Our target is an SH3 domain-containing protein from Enterobacterales.

Target sequence: MRNIVLALTLSVSTAPFAATLQSGVYEELQLAVSPSGEVTGYYSETMGVGVTRNCAFALAGNVSQNGEAEISSWSSDVLPGHLSATADGVTLKIANGQSHDGCMNVMVPQINEGIALSKTQSTQWISLAEVVDDRVYLSSTPDASTRRKAWIVKDDVVGVLKTGQGWTQIQFISEAGKSTTGWVNSKSIKPLTPPAG

Starting nanobody, numbered sequentially along the chain: QVQLVESGGGLVQAGGSLRLSCAASGRTDGIKYMGWFRQAPGKEREFVAVVYFTDGTTDYAHSVKGRFTISRDNAKNTVYLQMNSLKPEDTAVYYCAVRARDGPLGSARYWGQGTQVTVSS

Predicted complex (target, then binder):
């Protein structure tokens, strides 16, 4: 009488995880990815000697099943583009991207085929929004009585952390990299959305 | 944190050649690319040529491809623009540009003061 015990060994294949698009600062790009896969972004370069205007544009899109995003980008005209995650950042591709307002002054052709932008800061942004009032003071709670001295101005782009009860918690990152978080009245900001065709 | 010094501009007849130089100093360990832009009278500044420090590849504006060559000297953090077969349309102020890591938000772009190139017919 022989008892034979068959041991089943399970082989688990380890595949590299595909990098995923994440909210954060990626050099000149601020990027928000919502839990549902909505993408908003804002690219802005600082001025230099001889530049007549800054290169800045917004973008929006949705993460597809492959983890990448088809996007629309705009300053005046809407240009289609693509975002994909890399191990240390994102690749941003915009065909004719040098033609965004002010961008011929500063951009090299690599934007047309894809520029690599390294992640410099992780964030918990669910979207980006633009400030619509001339000056908006931040509150430490969603209540006007907790108003602080810190403020943001019209046309600033902010990261949205959460919303509720007529208030939005935002994070503003200055050109120098200083981060400020607080609450604003939700009517003082608007979503980044492509212009209507 | 990066300083750029251009040289090599001047007056040249059509069909002639010039070589521009741009030397970078300061915090040069994070340079992503160096290149040239130009601004003709009454026009916006436009891209001319770039060399990417990440892999050594180059790009050119269509209007200069085949006539201009960008190169670099890694030991001196210097780029050169060899401009052959010059045309009157190449007349402009030529600006050196560098994109380099700068601070916690990533990169900044630095510019030289420009060098005049004048191509007479």
């Amino acid at each position: 009488m022989r008892n034979i015990v068959l041991a089943l060994t399970l082989s688990v294949s380890t595949a590299p995880f595909a990098a995923t698009l994440q909210s954060g600062v990626y050099e000149e790009l601020q990027l928000a990815v919502s839990p549902s896969g909505e993408v908003t972004g804002y690219y802005s370069e600082t001025m230099g000697v001889g530049v007549t205007r800054n290169c800045a544009f917004a973008l929006a899109g949705n993460v597809s099943q492959n983890g990448e995003a088809e996007i629309s980008s705009w300053s005046s005209d809407v240009l289609p583009g693509h975002l994909s995650a890399t191990a240390d950042g994102v690749t941003l591709k915009i065909a004719n991207g040098q033609s965004h307002d002010g961008c011929m002054n500063v951009m090299v052709p690599q934007i047309n085929e894809g520029i690599a932008l390294s992640k410099t800061q992780s964030t918990q942004w669910i979207s980006l929004a633009e400030v619509v009032d001339d000056r908006v003071y931040l509150s430490s709670t969603p209540d006007a009585s907790t108003r602080r001295k810190a403020w943001i101005v019209k046309d600033d782009v902010v990261g949205v952390l959460k919303t509720g009860q007529g208030w939005t918690q935002i994070q503003f990152i200055s050109e120098a990299g200083k981060s400020t978080t607080g609450w604003v009245n939700s009517k003082s900001i608007k979503p980044l959305t492509p212009p209507a065709g | 944190q990066v300083q750029l010094v251009e040289s090599g501009g001047g007056l040249v007849q059509a069909g002639g050649s010039l070589r521009l130089s741009c030397a970078a100093s300061g915090r040069t360990d994070g340079i992503k690319y160096m290149g040239w832009f130009r601004q003709a009278p009454g026009k916006e500044r436009e891209f001319v040529a770039v060399v990417y420090f990440t892999d050594g590849t180059t790009d050119y504006a269509h209007s200069v491809k085949g006539r201009f060559t960008i190169s670099r000297d890694n030991a001196k953090n210097t780029v050169y623009l060899q401009m052959n077969s010059l045309k009157p349309e190449d007349t402009a102020v030529y600006y050196c540009a560098v994109r380099a890591r700068d601070g916690p938000l990533g990169s900044a772009r630095y510019w030289g003061q420009g060098t005049q190139v004048t191509v007479s017919s």

Every structure and every change in binding here comes from computation, with nothing measured at the bench.

We begin with Tyr52Arg, Pro104Asp, Ser107Gly and Arg109Tyr. The binder's Tyr52 rests against the target's Gln110, Pro104 has no lasting contact, and Ser107 grazes the target's Glu27 and Glu28. Arg109 forms a salt bridge with the target's Glu45 and both packs against and hydrogen-bonds to its Val106. According to the prediction, this mutant is far worse at holding the target. No reliable pose emerges, so we cannot apportion blame, and the starting design remains the parent sequence.

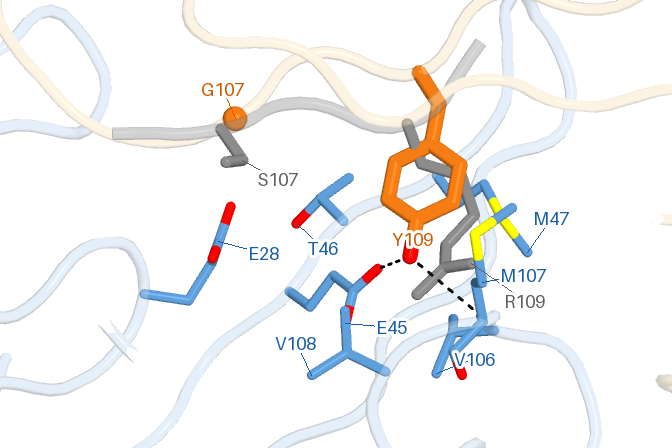
Arg109Tyr and Ser107Gly near the target's Glu28, Glu45 and Val106, with old side chains in gray, new ones in orange and target residues in blue. Dashes in these pictures mark polar contacts in a single prediction; the text goes by what most predictions agree on, which may be fewer bonds.

Now take Arg99Lys and Gly103Pro, both in CDR3. Arg99 pairs with the target's Glu27 and Glu28, while Gly103 has no steady partner. In silico, affinity improves, and this becomes the parent sequence. Lys99 bridges the target's Glu28 and Glu45, and the binder's Lys32 gains a hydrogen bond to the backbone of target Ala116, though some framework contacts are lost. Lysine may fit this acidic patch better, or Pro103, which makes no steady contact, may stiffen the loop.

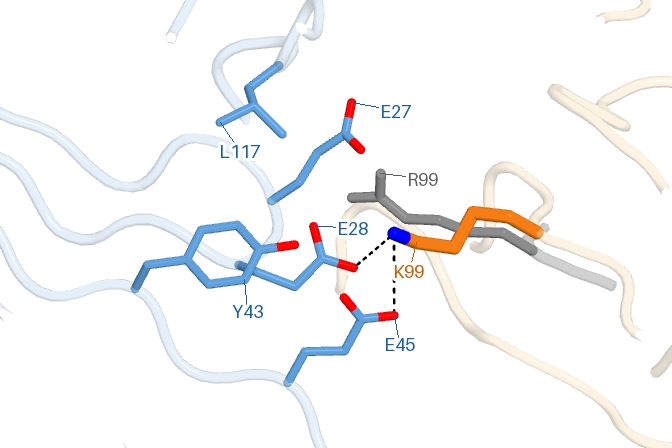
Arg99Lys with the target's Glu27, Glu28 and Glu45.

Next come Tyr52Met, Asp59Met, Lys99Leu and Leu105Ile. In this parent sequence, Tyr52 touches the target's Val108 and Gln110, Asp59 its Pro109 and Leu105 its Ala176, while Lys99 holds its new salt bridges. The predicted affinity shows a large decline, and the complex has no dependable arrangement. One plausible cost is placing an uncharged leucine among the target's glutamates.

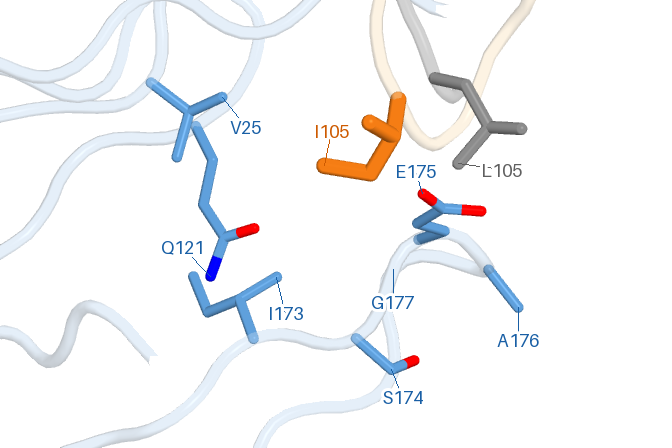
Leu105Ile near the target's Glu175, Ala176 and Gly177.

Consider Lys32Arg, Tyr33Phe, Lys99Leu and Leu105Pro. In CDR1, Lys32 binds the target's Glu27 and Ala116, and Tyr33 lies against its Val108. Lys99 still pairs with the target's Glu28 and Glu45, and Leu105 meets its Ala176. The prediction makes this mutant much worse at holding on, with no trustworthy pose. The lost charge at 99 is again a suspect, although proline could also distort CDR3.

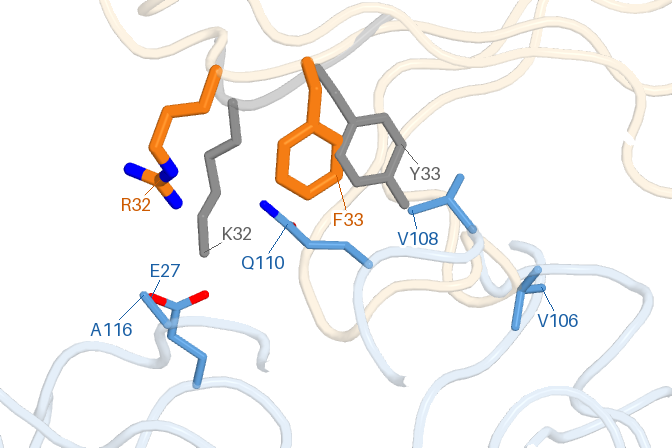
Lys32Arg and Tyr33Phe laid onto the earlier design's pose, near the target's Glu27, Val108 and Ala116.

Asp59Thr and Leu105Glu replace the residues touching the target's Pro109 and Ala176, respectively. Computed affinity falls far below that of the parent sequence. Glu105 still reaches Ala176, but Thr59 only brushes the target's Pro109 and Gln110. The binder's Phe37 and Tyr52 lose their packing on target Val108, and Tyr52 loses its hydrogen bond to the Gln110 backbone. That loosening may contribute, though the contacts alone do not settle it.

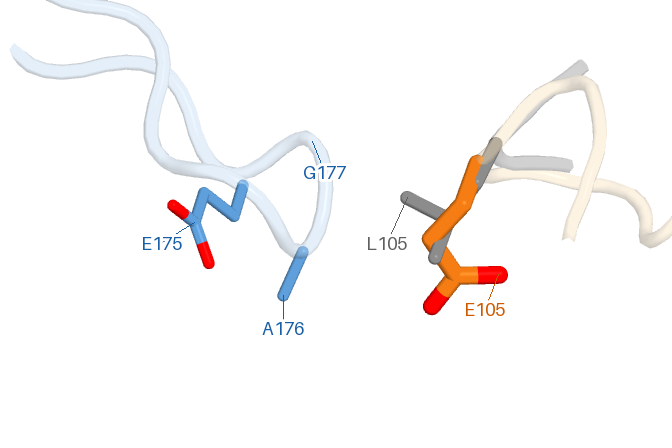
Leu105Glu beside the target's Glu175, Ala176 and Gly177.

We turn to Tyr52Thr and Ser107Gly. Tyr52 covers the target's Val108 and Gln110, and in this parent sequence Ser107 hydrogen-bonds to its Glu27 and Glu28. The forecast for affinity is a steep decline. Thr52 scarcely reaches Gln110, Gly107 only skims the glutamates, and the binder's Phe37 comes off Val108. Both replacements are probably too small for the job: threonine lacks the ring's reach, and glycine has no hydroxyl to offer.

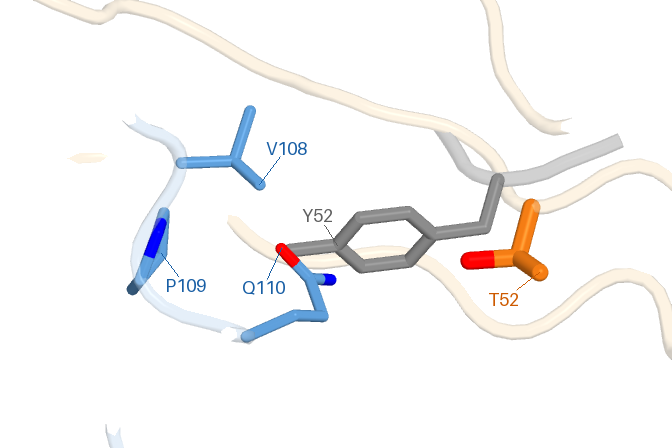
Tyr52Thr with the target's Val108, Pro109 and Gln110.

Now pair Asp59Leu with Ser107Gly. Asp59 sits against the target's Pro109, and Ser107 donates hydrogen bonds to its Glu27 and Glu28. According to the prediction, the binder holds the target far less well and finds no convincing position. Every mutant so far with Gly107 has fared badly, which suggests that the serine matters, but glycine has never come alone.

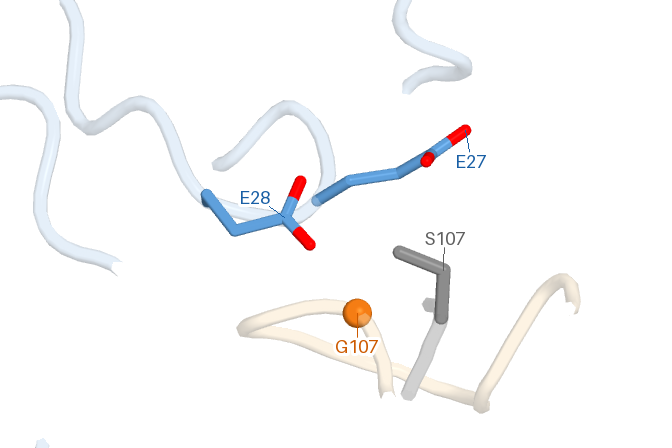
Ser107Gly laid onto the earlier design's pose, beside the target's Glu27 and Glu28.

The next mutant combines Asp59Thr, Arg101Ile, Asp102Phe and Leu105Glu. Asp59 and Leu105 touch the target's Pro109 and Ala176. Arg101 forms a salt bridge with its Glu27 and a hydrogen bond with its Ser118, while Asp102 has no regular partner. In silico, affinity improves, and all four mutations enter the parent sequence.

Thr59 now hydrogen-bonds to the target's Gln110, Ile101 packs against Glu27, and Phe102 and Glu105 make no lasting contact. The binder's Lys99 picks up Glu27, and its Arg45 regains contact with target Asn105, although some packing on Val108 goes. Asp59Thr and Leu105Glu did badly by themselves on the same background, so the difference lies with position 101, 102 or both. Perhaps they let CDR3 settle differently against the acidic patch.

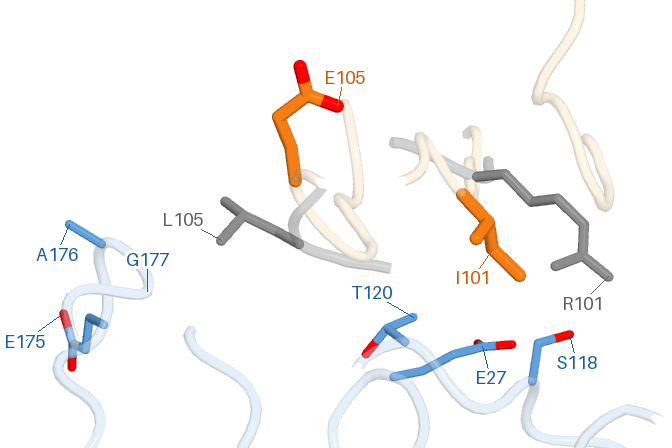
Arg101Ile and Leu105Glu with the target's Glu27, Ser118, Thr120 and Ala176.

From here we try Val50Ile, Tyr52Arg, Ile101Val and Ser107Arg. Val50 grazes the target's Gln110, and Tyr52 packs against it. Ile101 and Ser107 lean on its Glu27, with Ser107 also hydrogen-bonded to Glu28. Modelled affinity drops sharply, leaving no reliable pose. Arginine might seem a natural partner for glutamates, but it may be too long for the space that serine occupies.

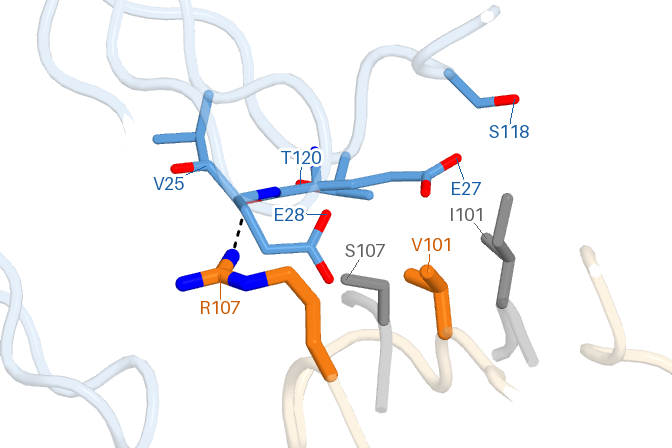
Ser107Arg and Ile101Val near the target's Glu27, Glu28 and Ser118.

Thr59Arg and Lys99His alter polar contacts in CDR2 and CDR3. Thr59 hydrogen-bonds to the target's Gln110, and Lys99 pairs with its Glu27 and Glu28. The prediction gives this mutant a much weaker hold and no settled placement. Histidine is shorter than lysine and mostly neutral, so it probably cannot sustain the salt bridges, and arginine may crowd position 59.

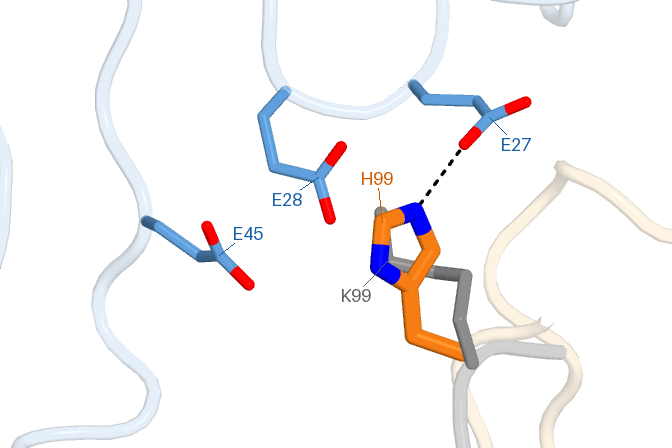
Lys99His with the target's Glu27, Glu28 and Glu45.

Next are Lys32Arg, Tyr52Asp, Thr59Met and Ser107Leu. Lys32 engages the target's Glu27 and Ala116, Tyr52 and Thr59 share its Gln110, and Ser107 meets its Glu27 and Glu28. In silico, affinity lands far below that of the parent sequence, with no credible pose. Position 32 keeps its charge, but the ring at 52 and the hydroxyls at 59 and 107 are gone, and any of these changes could matter.

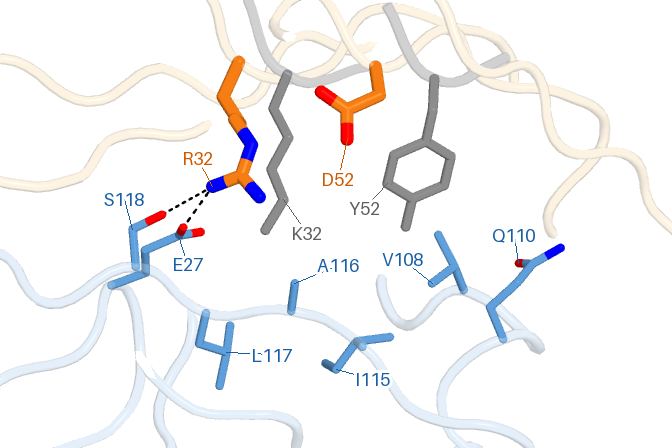
Lys32Arg and Tyr52Asp near the target's Glu27, Gln110 and Ala116.

Take Lys32Leu, Tyr52Ser, Gly106Leu and Arg109Val. Lys32 binds the target's Glu27 and Ala116, Tyr52 rests on its Gln110, Gly106 just reaches its Thr120, and Arg109 holds its Glu45 and Val106. The affinity call from the prediction is a large decline, and the binder's position is unresolved. Hydrophobic side chains at 32 and 109 cannot hydrogen-bond to glutamates, which may be part of the cost.

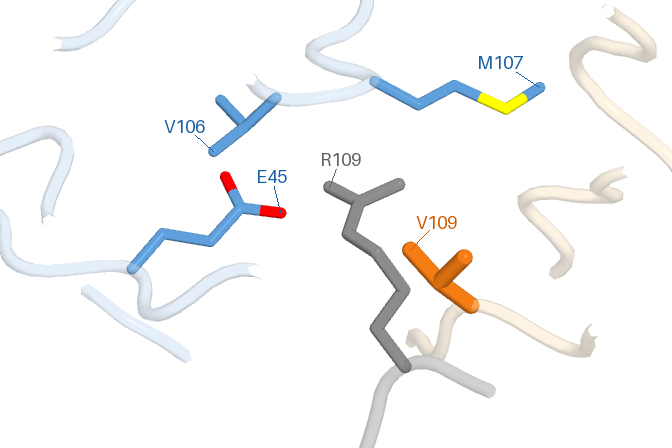
Arg109Val beside the target's Glu45, Val106 and Met107.

Now we have Lys32Pro, Tyr33Phe, Tyr52Asp and Thr59Leu. Lys32 contacts the target's Glu27 and Ala116, Tyr33 its Val108, and Tyr52 and Thr59 its Gln110. According to the prediction, this binder is far poorer at holding the target and has no dependable pose. Proline removes a charge and may bend CDR1 just as both partners of Gln110 change, so we learn little about the milder Tyr33Phe.

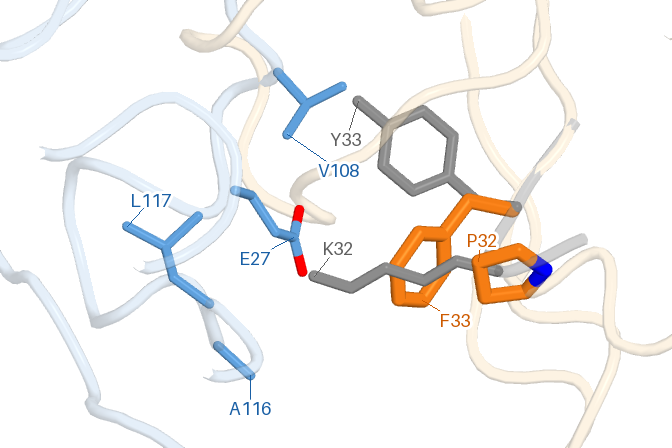
Lys32Pro and Tyr33Phe laid onto the earlier design's pose, near the target's Glu27, Val108 and Ala116.

Consider Tyr52Asp with Ser107Ala. Tyr52 packs against the target's Gln110, while Ser107 touches its Glu27 and hydrogen-bonds to Glu28. Computed affinity declines relative to the parent sequence, though less severely than with the other Asp52 mutants. Asp52 makes no steady contact, and Ala107 packs against both glutamates without the hydrogen bond. The binder's Tyr33 also leaves target Val108. Alanine seems to preserve the fit at 107, while the missing ring or hydroxyl probably accounts for the loss.

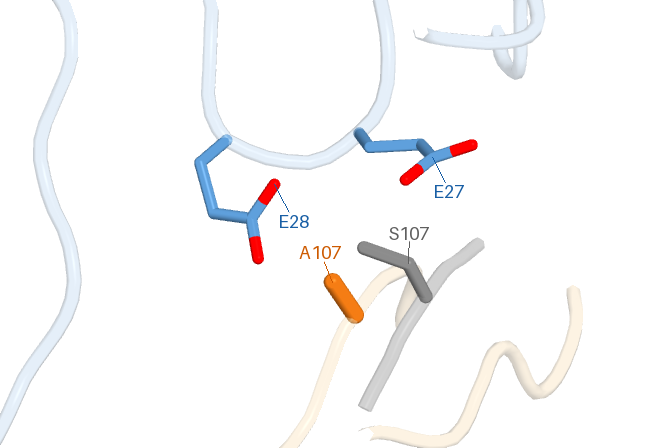
Ser107Ala with the target's Glu27 and Glu28.

We move to Tyr33Asn, Ile101Thr, Ser107Tyr and Arg109Ile. Tyr33 lies on the target's Val108, Ile101 on its Glu27, Ser107 against its Glu27 and Glu28, and Arg109 against its Glu45 and Val106. Affinity is forecast to fall steeply, and no reliable complex forms in the model. The mutant trades packing side chains for smaller polar ones and puts a bulky ring at 107, and either could disrupt the fit.

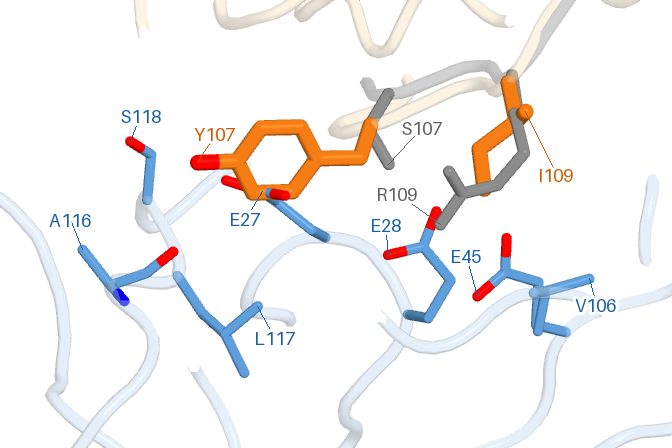
Ser107Tyr and Arg109Ile laid onto the earlier design's pose, near the target's Glu27, Glu28, Glu45 and Val106.

Tyr33Leu and Tyr52Trp replace the tyrosines that rest on the target's Val108 and Gln110, respectively. The prediction makes the binder much worse at holding the target, with its placement uncertain. Both new side chains can pack against nonpolar surfaces, so tyrosine's particular shape or its hydroxyl probably matters at one or both sites.

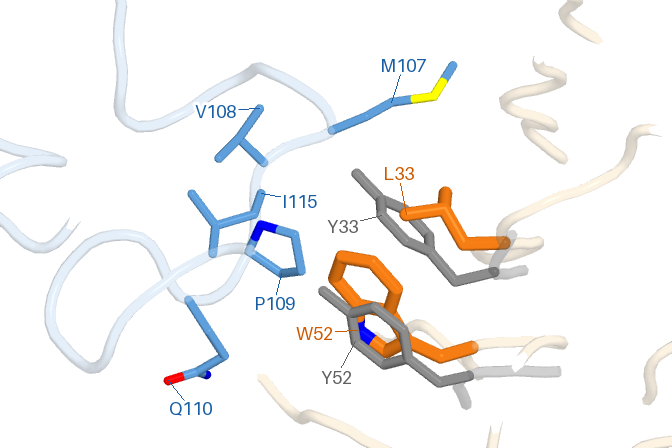
Tyr52Trp and Tyr33Leu near the target's Val108, Pro109 and Gln110.

Then come Tyr52His, Gly106Phe, Ser107Gln and Arg109Ile. Tyr52 meets the target's Gln110, Gly106 brushes its Thr120, Ser107 contacts its Glu27 and Glu28, and Arg109 binds its Glu45 and Val106. In silico, affinity is far lower than for the parent sequence, again without a convincing pose. Added bulk at 106 and 107 may crowd CDR3, and isoleucine offers Glu45 no polar partner.

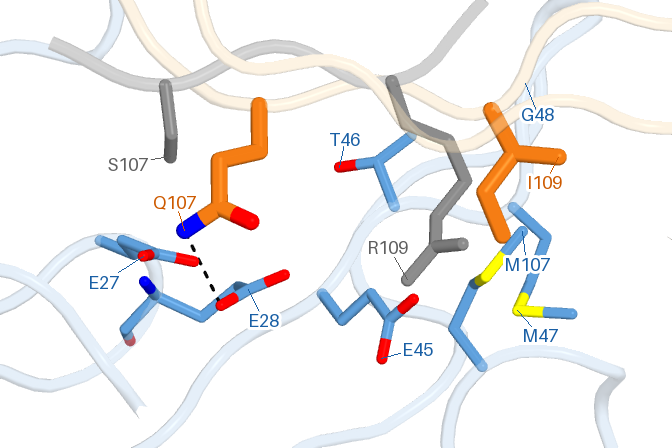
Arg109Ile and Ser107Gln near the target's Glu27, Glu28 and Glu45.

Now take Phe53Trp and Arg109Thr. Phe53, in CDR2, has no steady contact, while Arg109 has its salt bridge to the target's Glu45 and its contacts with Val106. Predicted affinity improves, and both mutations are kept. Thr109 hydrogen-bonds to Glu45 and gives up Val106, while the binder's Lys99 shifts from the target's Glu27 to Glu45. A small polar residue may leave room for lysine to share that glutamate. Trp53 makes no lasting contact, but we cannot exclude an indirect contribution.

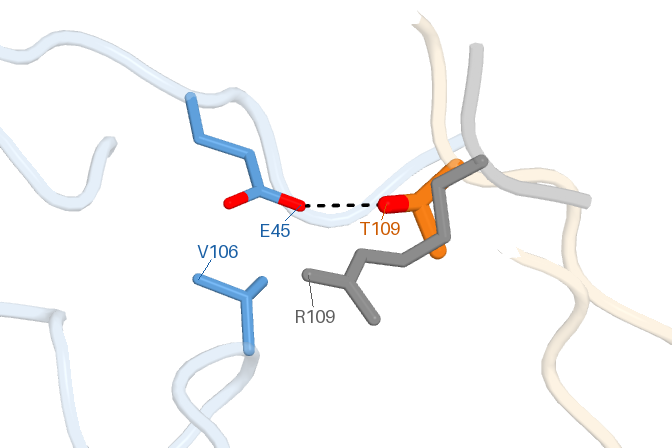
Arg109Thr with the target's Glu45 and Val106.

That mutant is the best design overall, with a confidently modelled interface and predicted binding far better than at the start. It carries Phe53Trp, Asp59Thr, Arg99Lys, Arg101Ile, Asp102Phe, Gly103Pro, Leu105Glu and Arg109Thr.

Final sequence: QVQLVESGGGLVQAGGSLRLSCAASGRTDGIKYMGWFRQAPGKEREFVAVVYWTDGTTTYAHSVKGRFTISRDNAKNTVYLQMNSLKPEDTAVYYCAVKAIFPPEGSATYWGQGTQVTVSS

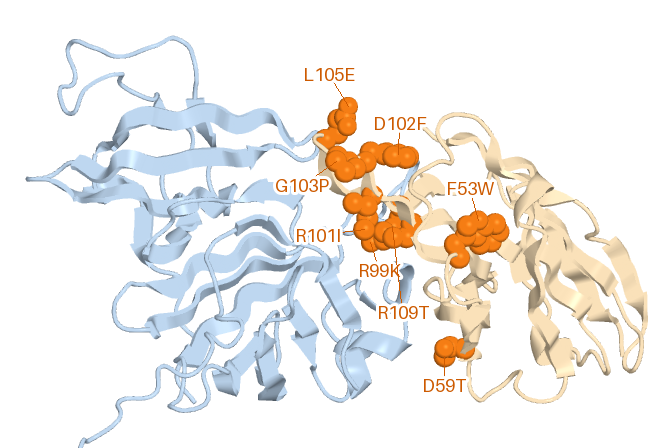
The whole final complex, with the target in pale blue, the binder in pale orange and side chains that differ from the start as orange spheres.

So what does this target want? At its acidic patch of Glu27, Glu28 and Glu45, the predictions favor lysines at binder positions 32 and 99, small hydroxyl-bearing side chains at 107 and 109, and isoleucine at 101 for packing. More positive charge is not automatically better, since two of the improvements each give up an arginine.

Along the target's stretch from Met104 to Gln110, the predictions favor tyrosines at binder positions 33 and 52, with threonine at 59 in the setting of the revised CDR3. The binder's framework carries much of this surface too: Phe37, Phe47 and Trp111 supply aromatic packing, Arg45 hydrogen-bonds to target Asn105, and Glu44 pairs with target Arg53. None of those framework residues was mutated, so their roles rest on the modelled contacts alone.

The predictions argue against replacing Tyr52, removing the charge at 32 or 99, putting glycine or a bulky residue at 107, enlarging 59 or 106, and using a hydrophobic residue at 109. Because mutations always came in groups, these are patterns across mutants, and no single substitution has been tested alone.